Side-Chain Replacements in a Nanobody Designed Against CTP Synthase

The target, from Bifidobacterium CTP synthase, has the sequence: MSENGGESLARAVMIEAGFEVPQLQRVFVDPRNPREWYRVDFVWAFPGGYTVVAEYDGMAKYVNPTMTGRRTIQAVVNQQSERERKLYAWGVSKIVRIGYDDVVRRQPLIDKLDDAGIPRGV

The starting nanobody, numbered sequentially along its chain, is: QVQLVESGGGLVQAGGSLRLSCAASGFTSDNLVEYWYRQAPGKEREWVAAIQDPVSYARYADSVKGRFTISRDNAKNTVYLQMNSLKPEDTAVYYCNVIDFTPDDEMEEYWGQGTQVTVSA

The predicted pose of the binder on its target:
């Protein structure tokens, strides 16, 4: 399953389960360095500043055009950890990682979003 | 044409308040991040506050936390900086800065002309 297909299926599960509709493809930026930013798949922003990000299948989202080299498994893990650290520093309260099994099985994704506190109208 | 117009600056006594406005026009993206910077005579330009629509989170420099509030009125396409408990060291030209993240992953940066804030002792 491609990442675009997984994102679309994840959104379909969210809609079917009655979760509040997320904002899509939003950008988070370093407040002191606007050249450092990440685009995320799903965002819920709640009153009081509670902000949840969800992303499908774990690969870091890069907007730096100089990132062209070959990656190892450890480099990918390090980049994802650094991405998440920055997102937390930039105002994100919770990050939900959505994997292939979460989308295919549906209930694990529902559980993760429930645990993150995303409202449902069911 | 993208335009940013700051207003609301002026002369105020220490302890007073001002509200700066930055009216934006000509943007085609909904992924905007708005900043306020300031520059005092003989100093480098420094970051003051940032806000991002529609996530609506706000961040502040340590020197202004608790005194300044950034906010956005989406209907007017305007960003505000409410400045309370002003001090002489807040005297500077204040600049509105907008970063537009286009759908093709380009980053475009725009600056206003600046508005003077002067805080007298």

All structures and binding outcomes here are computed predictions, not laboratory measurements.

Relative to the starting design, p.Pro54Lys + p.Phe101Tyr + p.Met107Gln is predicted to strongly favor complex formation. In the binder's CDR3, Tyr101 keeps phenylalanine's packing on target Val27 and Trp37, adds Val29, and hydrogen-bonds to the Pro34 backbone. Gln107 trades methionine's packing for a hydrogen bond to that same backbone. In CDR2, Lys54 makes a backbone hydrogen bond with target Gln23 and rests against Arg26, despite their like charges. The new hydrogen bonds may explain the gain, though no replacement is isolated. All three carry forward as the current lead.

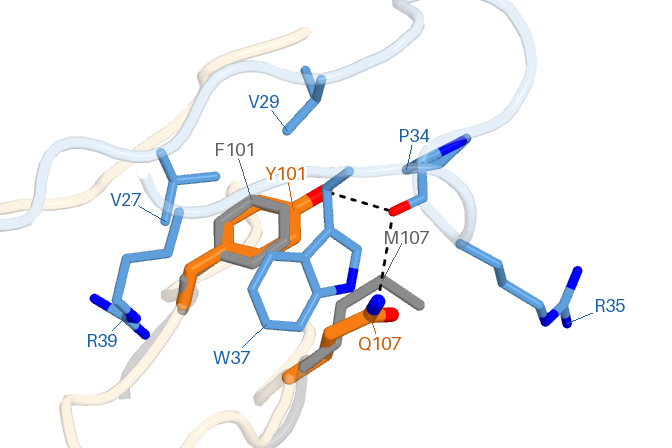
Close-up of p.Phe101Tyr + p.Met107Gln, with old side chains gray, new ones orange, and target residues including Val27, Val29, Pro34 and Trp37 blue. In every panel, a dashed line is a polar contact in that particular model; some don't hold up in repeat predictions, and the text doesn't count them.

The p.Tyr101Val + p.Gln107Tyr change greatly hurts predicted binding. Binder Val101 still touches target Val27 and Trp37 but no longer reaches Val29, while binder Tyr107 lies against target Pro34 and Arg35. Neither hydrogen-bonds to the Pro34 backbone, and new bonds elsewhere apparently cannot compensate. The lead is unchanged.

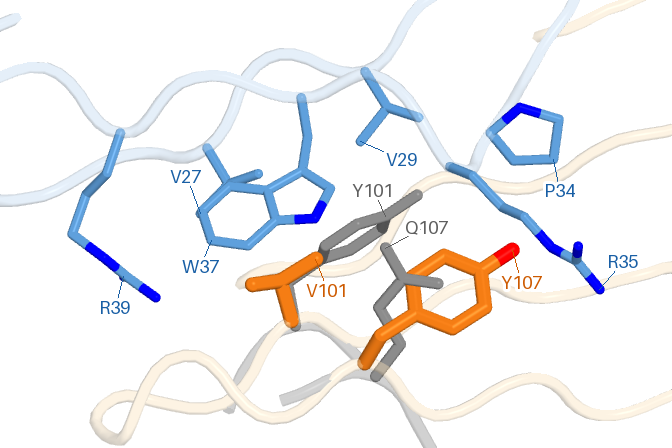
Replacements p.Tyr101Val + p.Gln107Tyr near target Val27, Val29, Pro34, Arg35 and Trp37.

For the p.Asp30Ser + p.Tyr101Thr candidate, the modelled interface binds far worse. No reliable binding pose emerges, so only the former contacts can guide interpretation. Serine lacks the charge with which CDR1's Asp30 pairs with target Arg26, and threonine is probably too short to span Tyr101's contacts. Both are discarded.

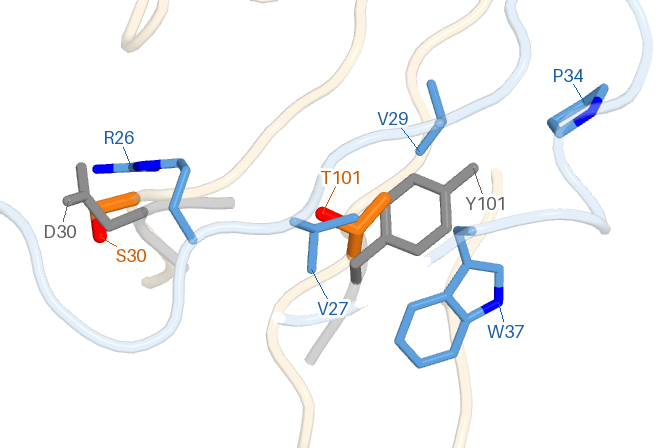
Replacements p.Asp30Ser + p.Tyr101Thr overlaid on the lead's pose, near target Arg26, Val27, Pro34 and Trp37.

Versus the current lead, p.Val33Ile + p.Lys54Glu + p.Tyr57Phe + p.Tyr101Arg is predicted to be much the weaker binder. Its placement on the target is uncertain. Binder Val33 and Tyr101 normally share target Val29, a nonpolar surface that may suit arginine poorly. The CDR2 replacements also alter residues that touch target Arg26 and Trp90, so the cause is unresolved and the lead stands.

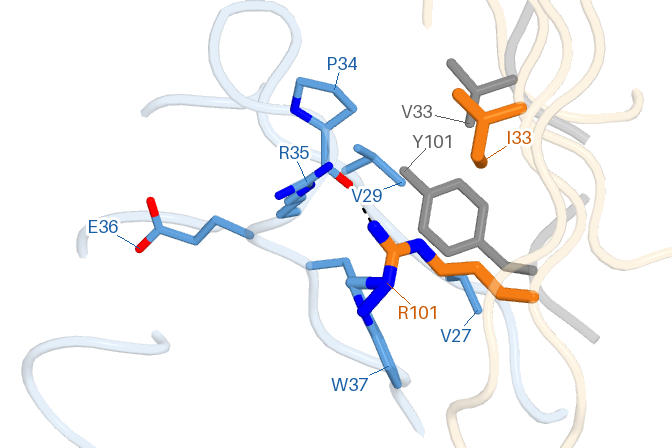
Replacements p.Val33Ile + p.Tyr101Arg near target Val27, Val29, Pro34 and Trp37.

Modelling p.Asn31Gly + p.Tyr35Phe + p.Ile99Gln + p.Tyr101Arg on the target indicates a probable large impairment, with no dependable pose. Glycine removes the CDR1 amide that hydrogen-bonds to target Arg26 and the backbone of Gln25 and Val27. Binder positions 35 and 99, which sit on target Pro31 and Pro34 respectively, also change, and the ring at 101 is lost. Any of these could contribute, and none is kept.

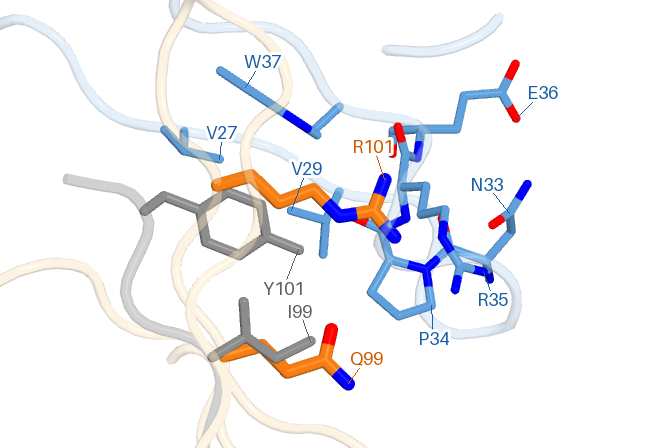
Replacements p.Ile99Gln + p.Tyr101Arg overlaid on the lead's pose, near target Val27, Pro34, Arg35 and Trp37.

Relative to the current lead, p.Asn31Asp + p.Val55Glu + p.Thr102Ser seems, by prediction, to strongly disfavor complex formation. The complex cannot be placed with confidence. Aspartate lacks the hydrogen-bond donor of binder Asn31, and glutamate puts a charge where binder Val55 meets target Phe28 and Arg26. Binder Thr102 bonds to target Arg39 through its backbone, making serine a less obvious cause. The lead stays.

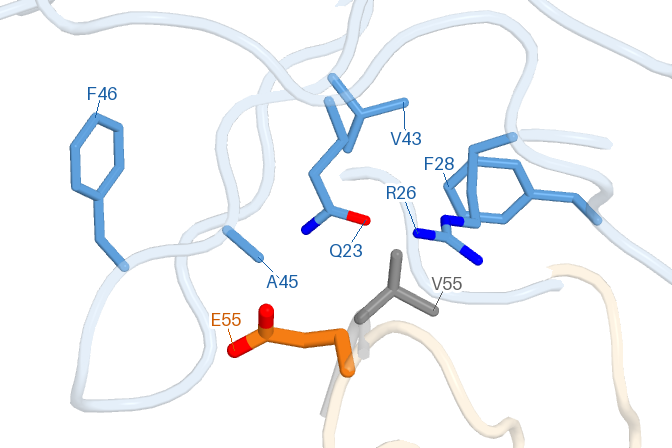
Replacement p.Val55Glu overlaid on the lead's pose, near target Arg26, Phe28 and Ala45.

The p.Val55Ile + p.Tyr57Gln change helps predicted binding. In CDR2, the larger Ile55 retains contact with target Arg26 and Phe28 and extends to Ala45. Gln57 gives up tyrosine's packing on target Pro31, Trp90 and Gly91 for a hydrogen bond to the Trp90 backbone. The like-charge encounter between binder Lys54 and target Arg26 also disappears. Fuller nonpolar packing and a better polar fit may both contribute, and this candidate becomes the lead.

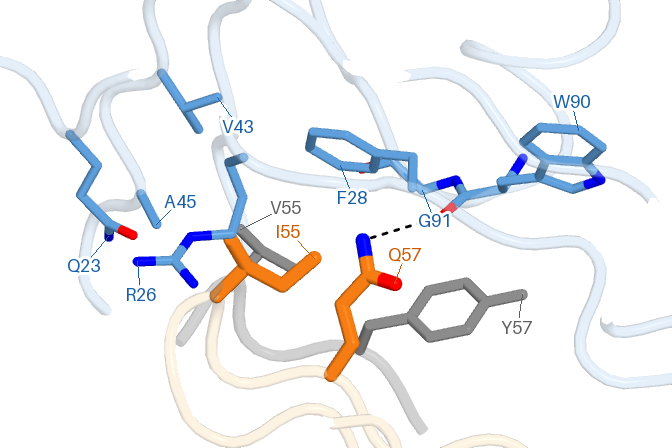
Replacements p.Val55Ile + p.Tyr57Gln near target Arg26, Phe28, Ala45 and Trp90.

For p.Ala50Glu + p.Ile55Pro + p.Arg59Pro + p.Tyr101Gln, the interface is expected to bind far worse, and no convincing pose is found. The prolines may distort CDR2, besides removing binder Ile55 from target Phe28 and binder Arg59 from target Pro31 and Trp90. Glutamate adds charge at a position that only grazes target Pro31, and the aromatic ring at 101 is gone. The lead is retained.

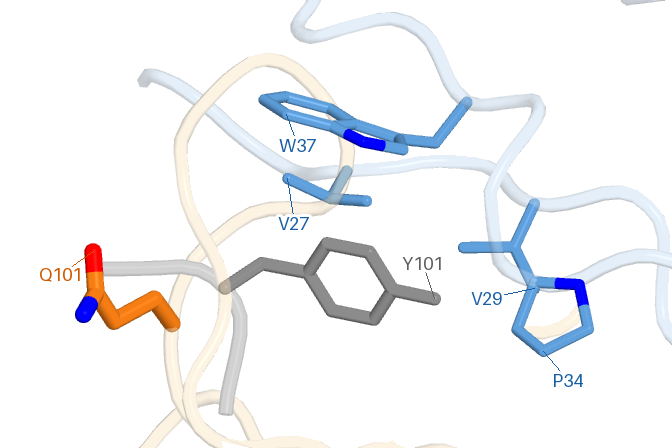
Replacement p.Tyr101Gln overlaid on the lead's pose, near target Val27, Val29, Pro34 and Trp37.

Versus the current lead, p.Asp53Glu + p.Ile99Phe + p.Asp100Val + p.Pro103Asp is predicted to be the stronger binder. In CDR3, Phe99 covers target Arg35 as well as Pro34, where isoleucine reached only the proline. Binder positions 53 and 100 make no lasting target contact before or after, and 103 merely brushes target Arg39. Binder Tyr35 gains a hydrogen bond to the target's Pro31 backbone, while binder Ile55 leaves target Ala45. The broader ring is a plausible cause, but indirect effects on loop shape remain possible. All four replacements enter the lead.

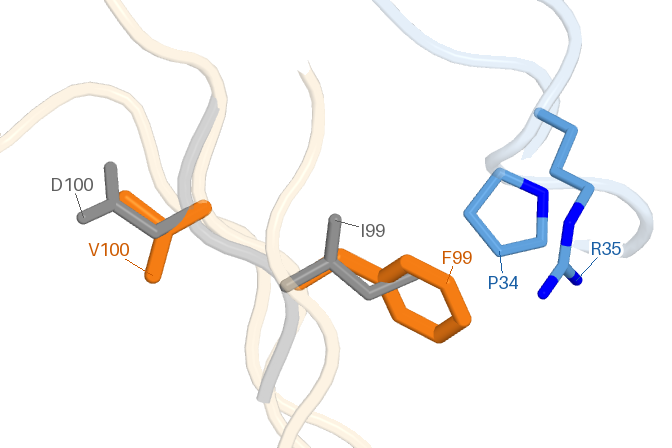
Replacements p.Ile99Phe + p.Asp100Val near target Pro34 and Arg35.

Modelling p.Asn31Glu + p.Phe99Asn on the target indicates a probable impairment. Binder Glu31 forms a salt bridge with target Arg26 but loses the bond to the Gln25 backbone, and binder Asp30 loses its own salt bridge and hydrogen bond to that arginine. The new ion pair thus appears only to displace an existing one. Binder Asn99 also falls short of target Arg35. Neither replacement is adopted.

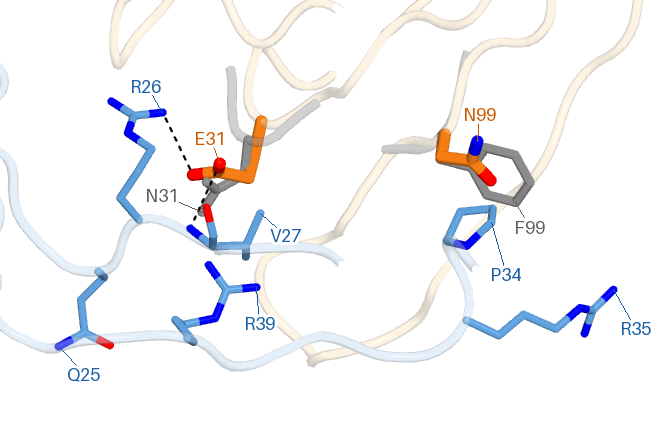
Replacements p.Asn31Glu + p.Phe99Asn near target Gln25, Arg26, Pro34 and Arg35.

Relative to the current lead, p.Asp30Glu + p.Arg59Tyr + p.Tyr101Met is predicted to strongly disfavor complex formation. Binder Glu30 preserves the interactions with target Arg26, and binder Tyr59 preserves those with target Pro31 and Trp90. Binder Met101, however, loses target Val29 and the hydrogen bond to Pro34. This makes position 101 the likeliest cause, although CDR2 contacts also rearrange. The lead holds.

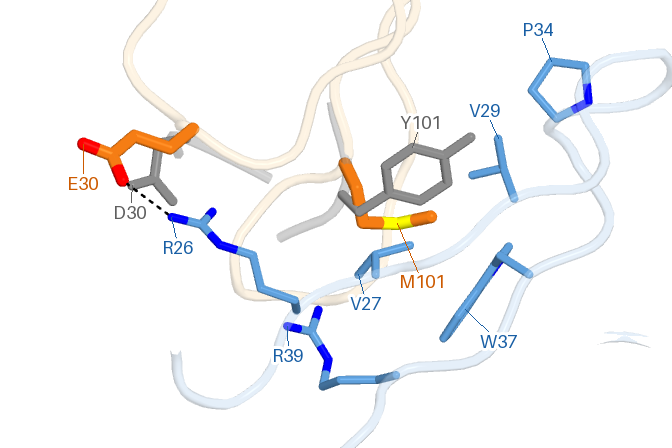
Replacements p.Asp30Glu + p.Tyr101Met near target Arg26, Val27, Val29, Pro34 and Trp37.

The p.Asp30Asn + p.Phe99Tyr + p.Asp103Glu + p.Asp105Ser change severely hurts predicted binding. Binder Asn30 and Ser105 are neutral and lose the salt bridges to target Arg26 and Arg39, respectively, while Ser105 also largely withdraws from target Trp37. Binder Tyr99 misses target Arg35, and binder position 103 stays peripheral. Lost charge pairing offers a reasonable explanation, and the candidate is set aside.

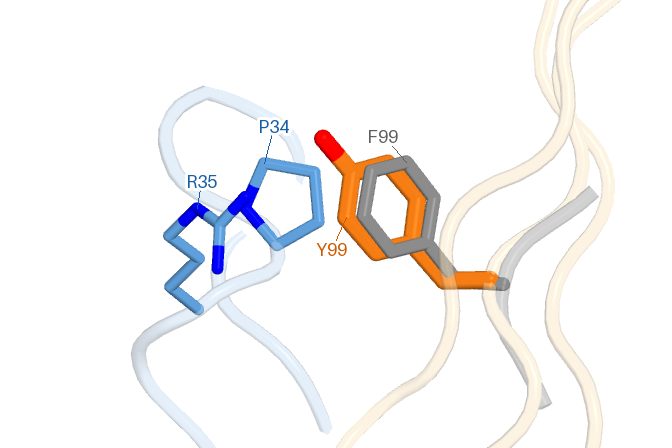
Replacement p.Phe99Tyr near target Pro34 and Arg35.

For p.Arg59Ile + p.Tyr101Gln, the computed interface binds much worse, with no trustworthy pose. Isoleucine has no side-chain donor to match binder Arg59's bond to the target's Trp90 backbone. Glutamine can hydrogen-bond but lacks the flat ring that binder Tyr101 presents to target Val27, Val29 and Trp37, suggesting that polarity alone is insufficient there. The lead remains.

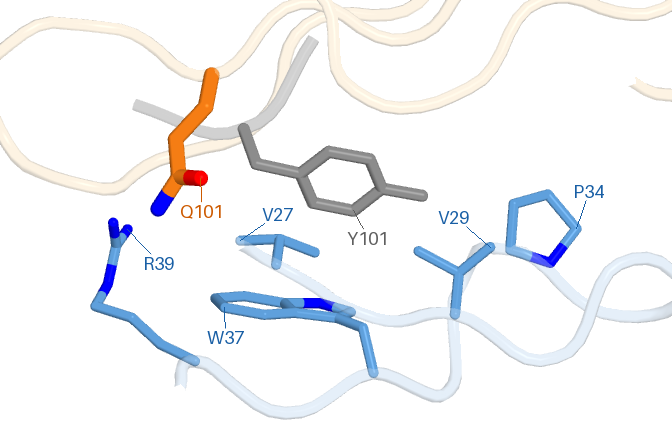
Replacement p.Tyr101Gln overlaid on the lead's pose, near target Val27, Val29, Pro34 and Trp37.

Versus the current lead, p.Gln57Lys + p.Gln107Met is predicted to be about an equally good binder. Binder Lys57 exchanges the bond to target Trp90 for bonds to Thr51 and the backbone of Gly49 and Gly91. Binder Met107 keeps contact with target Arg35 but loses the bond to Pro34. Either both positions are tolerant or their effects cancel. Without a gain, the lead is kept.

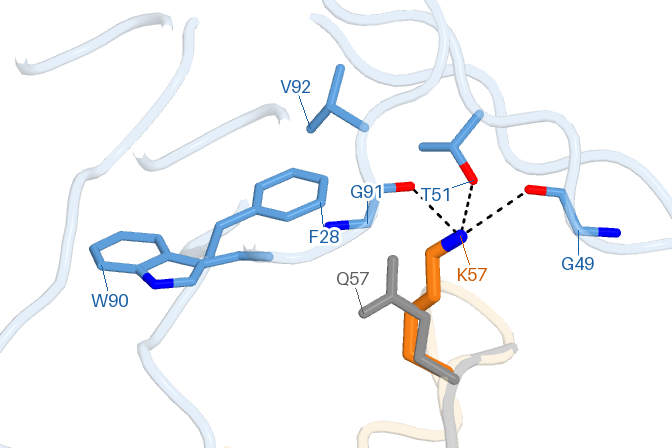
Replacement p.Gln57Lys near target Gly49, Thr51, Trp90 and Gly91.

Modelling p.Asn31Gln + p.Gln52Asn + p.Phe99Tyr + p.Tyr101Phe on the target points to a probable impairment. The exchanged amides at binder positions 31 and 52 keep their contacts, including bonds to the target's Val27 backbone. Binder Phe101 preserves the ring packing but cannot hydrogen-bond to target Pro34, and binder Tyr99 again misses target Arg35. The hydroxyl therefore seems useful at 101 and unhelpful at 99, though these effects are not separated. The lead is unchanged.

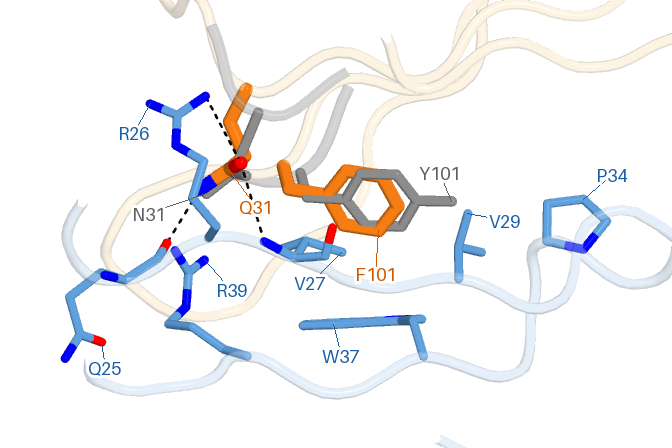
Replacements p.Asn31Gln + p.Tyr101Phe near target Gln25, Arg26, Val27, Pro34 and Trp37.

Relative to the current lead, p.Lys54Pro + p.Gln107Met is expected to disfavor complex formation. Binder Pro54 touches target Gln23 and Arg26 but, lacking a backbone NH, loses the hydrogen bond to Gln23. Nearby, binder Ile55 and Gln57 lose contacts with target Arg26 and Trp90. Binder Met107 gives up the bond to target Pro34 while gaining contact with Trp37. Because methionine was tolerated alongside Lys57, proline is the likelier cause. Both replacements are dropped.

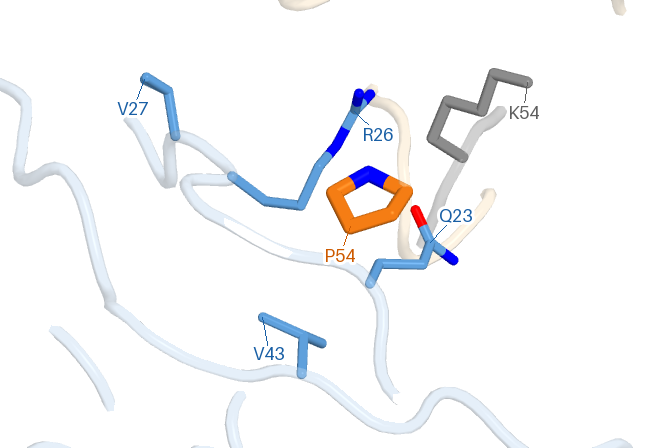
Replacement p.Lys54Pro near target Gln23, Arg26 and Val27.

The p.Asn31Ser + p.Arg59Tyr + p.Tyr101Gln + p.Glu109Asp change greatly hurts predicted binding and leaves the pose undetermined. Shorter side chains may fail to sustain binder Asn31's hydrogen bonds or binder Glu109's salt bridge with target Arg35. Tyrosine at binder position 59 kept its contacts earlier, whereas glutamine at 101 has appeared only in candidates without a settled pose. The lead stands.

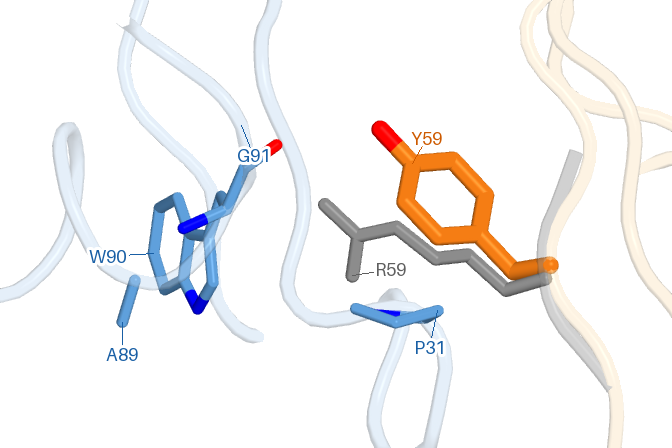
Replacement p.Arg59Tyr overlaid on the lead's pose, near target Pro31, Ala89, Trp90 and Gly91.

The best design overall carries p.Asp53Glu + p.Pro54Lys + p.Val55Ile + p.Tyr57Gln + p.Ile99Phe + p.Asp100Val + p.Phe101Tyr + p.Pro103Asp + p.Met107Gln. It has a confidently modelled interface and is predicted to bind far better than the starting nanobody.

Its sequence is: QVQLVESGGGLVQAGGSLRLSCAASGFTSDNLVEYWYRQAPGKEREWVAAIQEKISQARYADSVKGRFTISRDNAKNTVYLQMNSLKPEDTAVYYCNVFVYTDDDEQEEYWGQGTQVTVSA

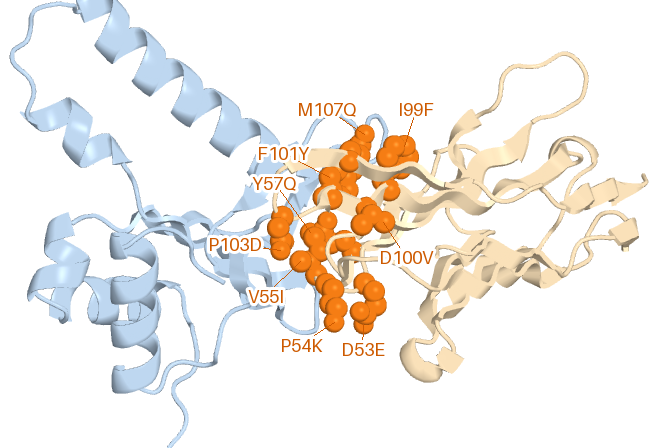
The whole final complex, with the target pale blue, the binder pale orange, and side chains that differ from the start as orange spheres.

Because replacements always came in groups, preferences at single positions are inferences. The predictions most consistently favor tyrosine at binder position 101, with its ring on target Val27, Val29 and Trp37 and its hydroxyl available to the Pro34 backbone. Every candidate that replaced it fared worse. They also favor phenylalanine at 99 over target Pro34 and Arg35, a branched nonpolar residue at 55 against target Phe28, and an amide, preferably asparagine, at 31 along the target's Gln25 to Val27 strand.

Around this core, the predictions favor acidic residues at binder positions 30, 105 and 109, facing target Arg26, Arg39 and Arg35 respectively. Hydrogen-bond donors at 57 and 59 suit the exposed target backbone around Trp90, while 57 and 107 appear to allow some variation. The predictions argue against neutralizing those acids, adding a competing acid at 31, placing charge at 55, introducing proline into CDR2, or giving up the tyrosine at 101.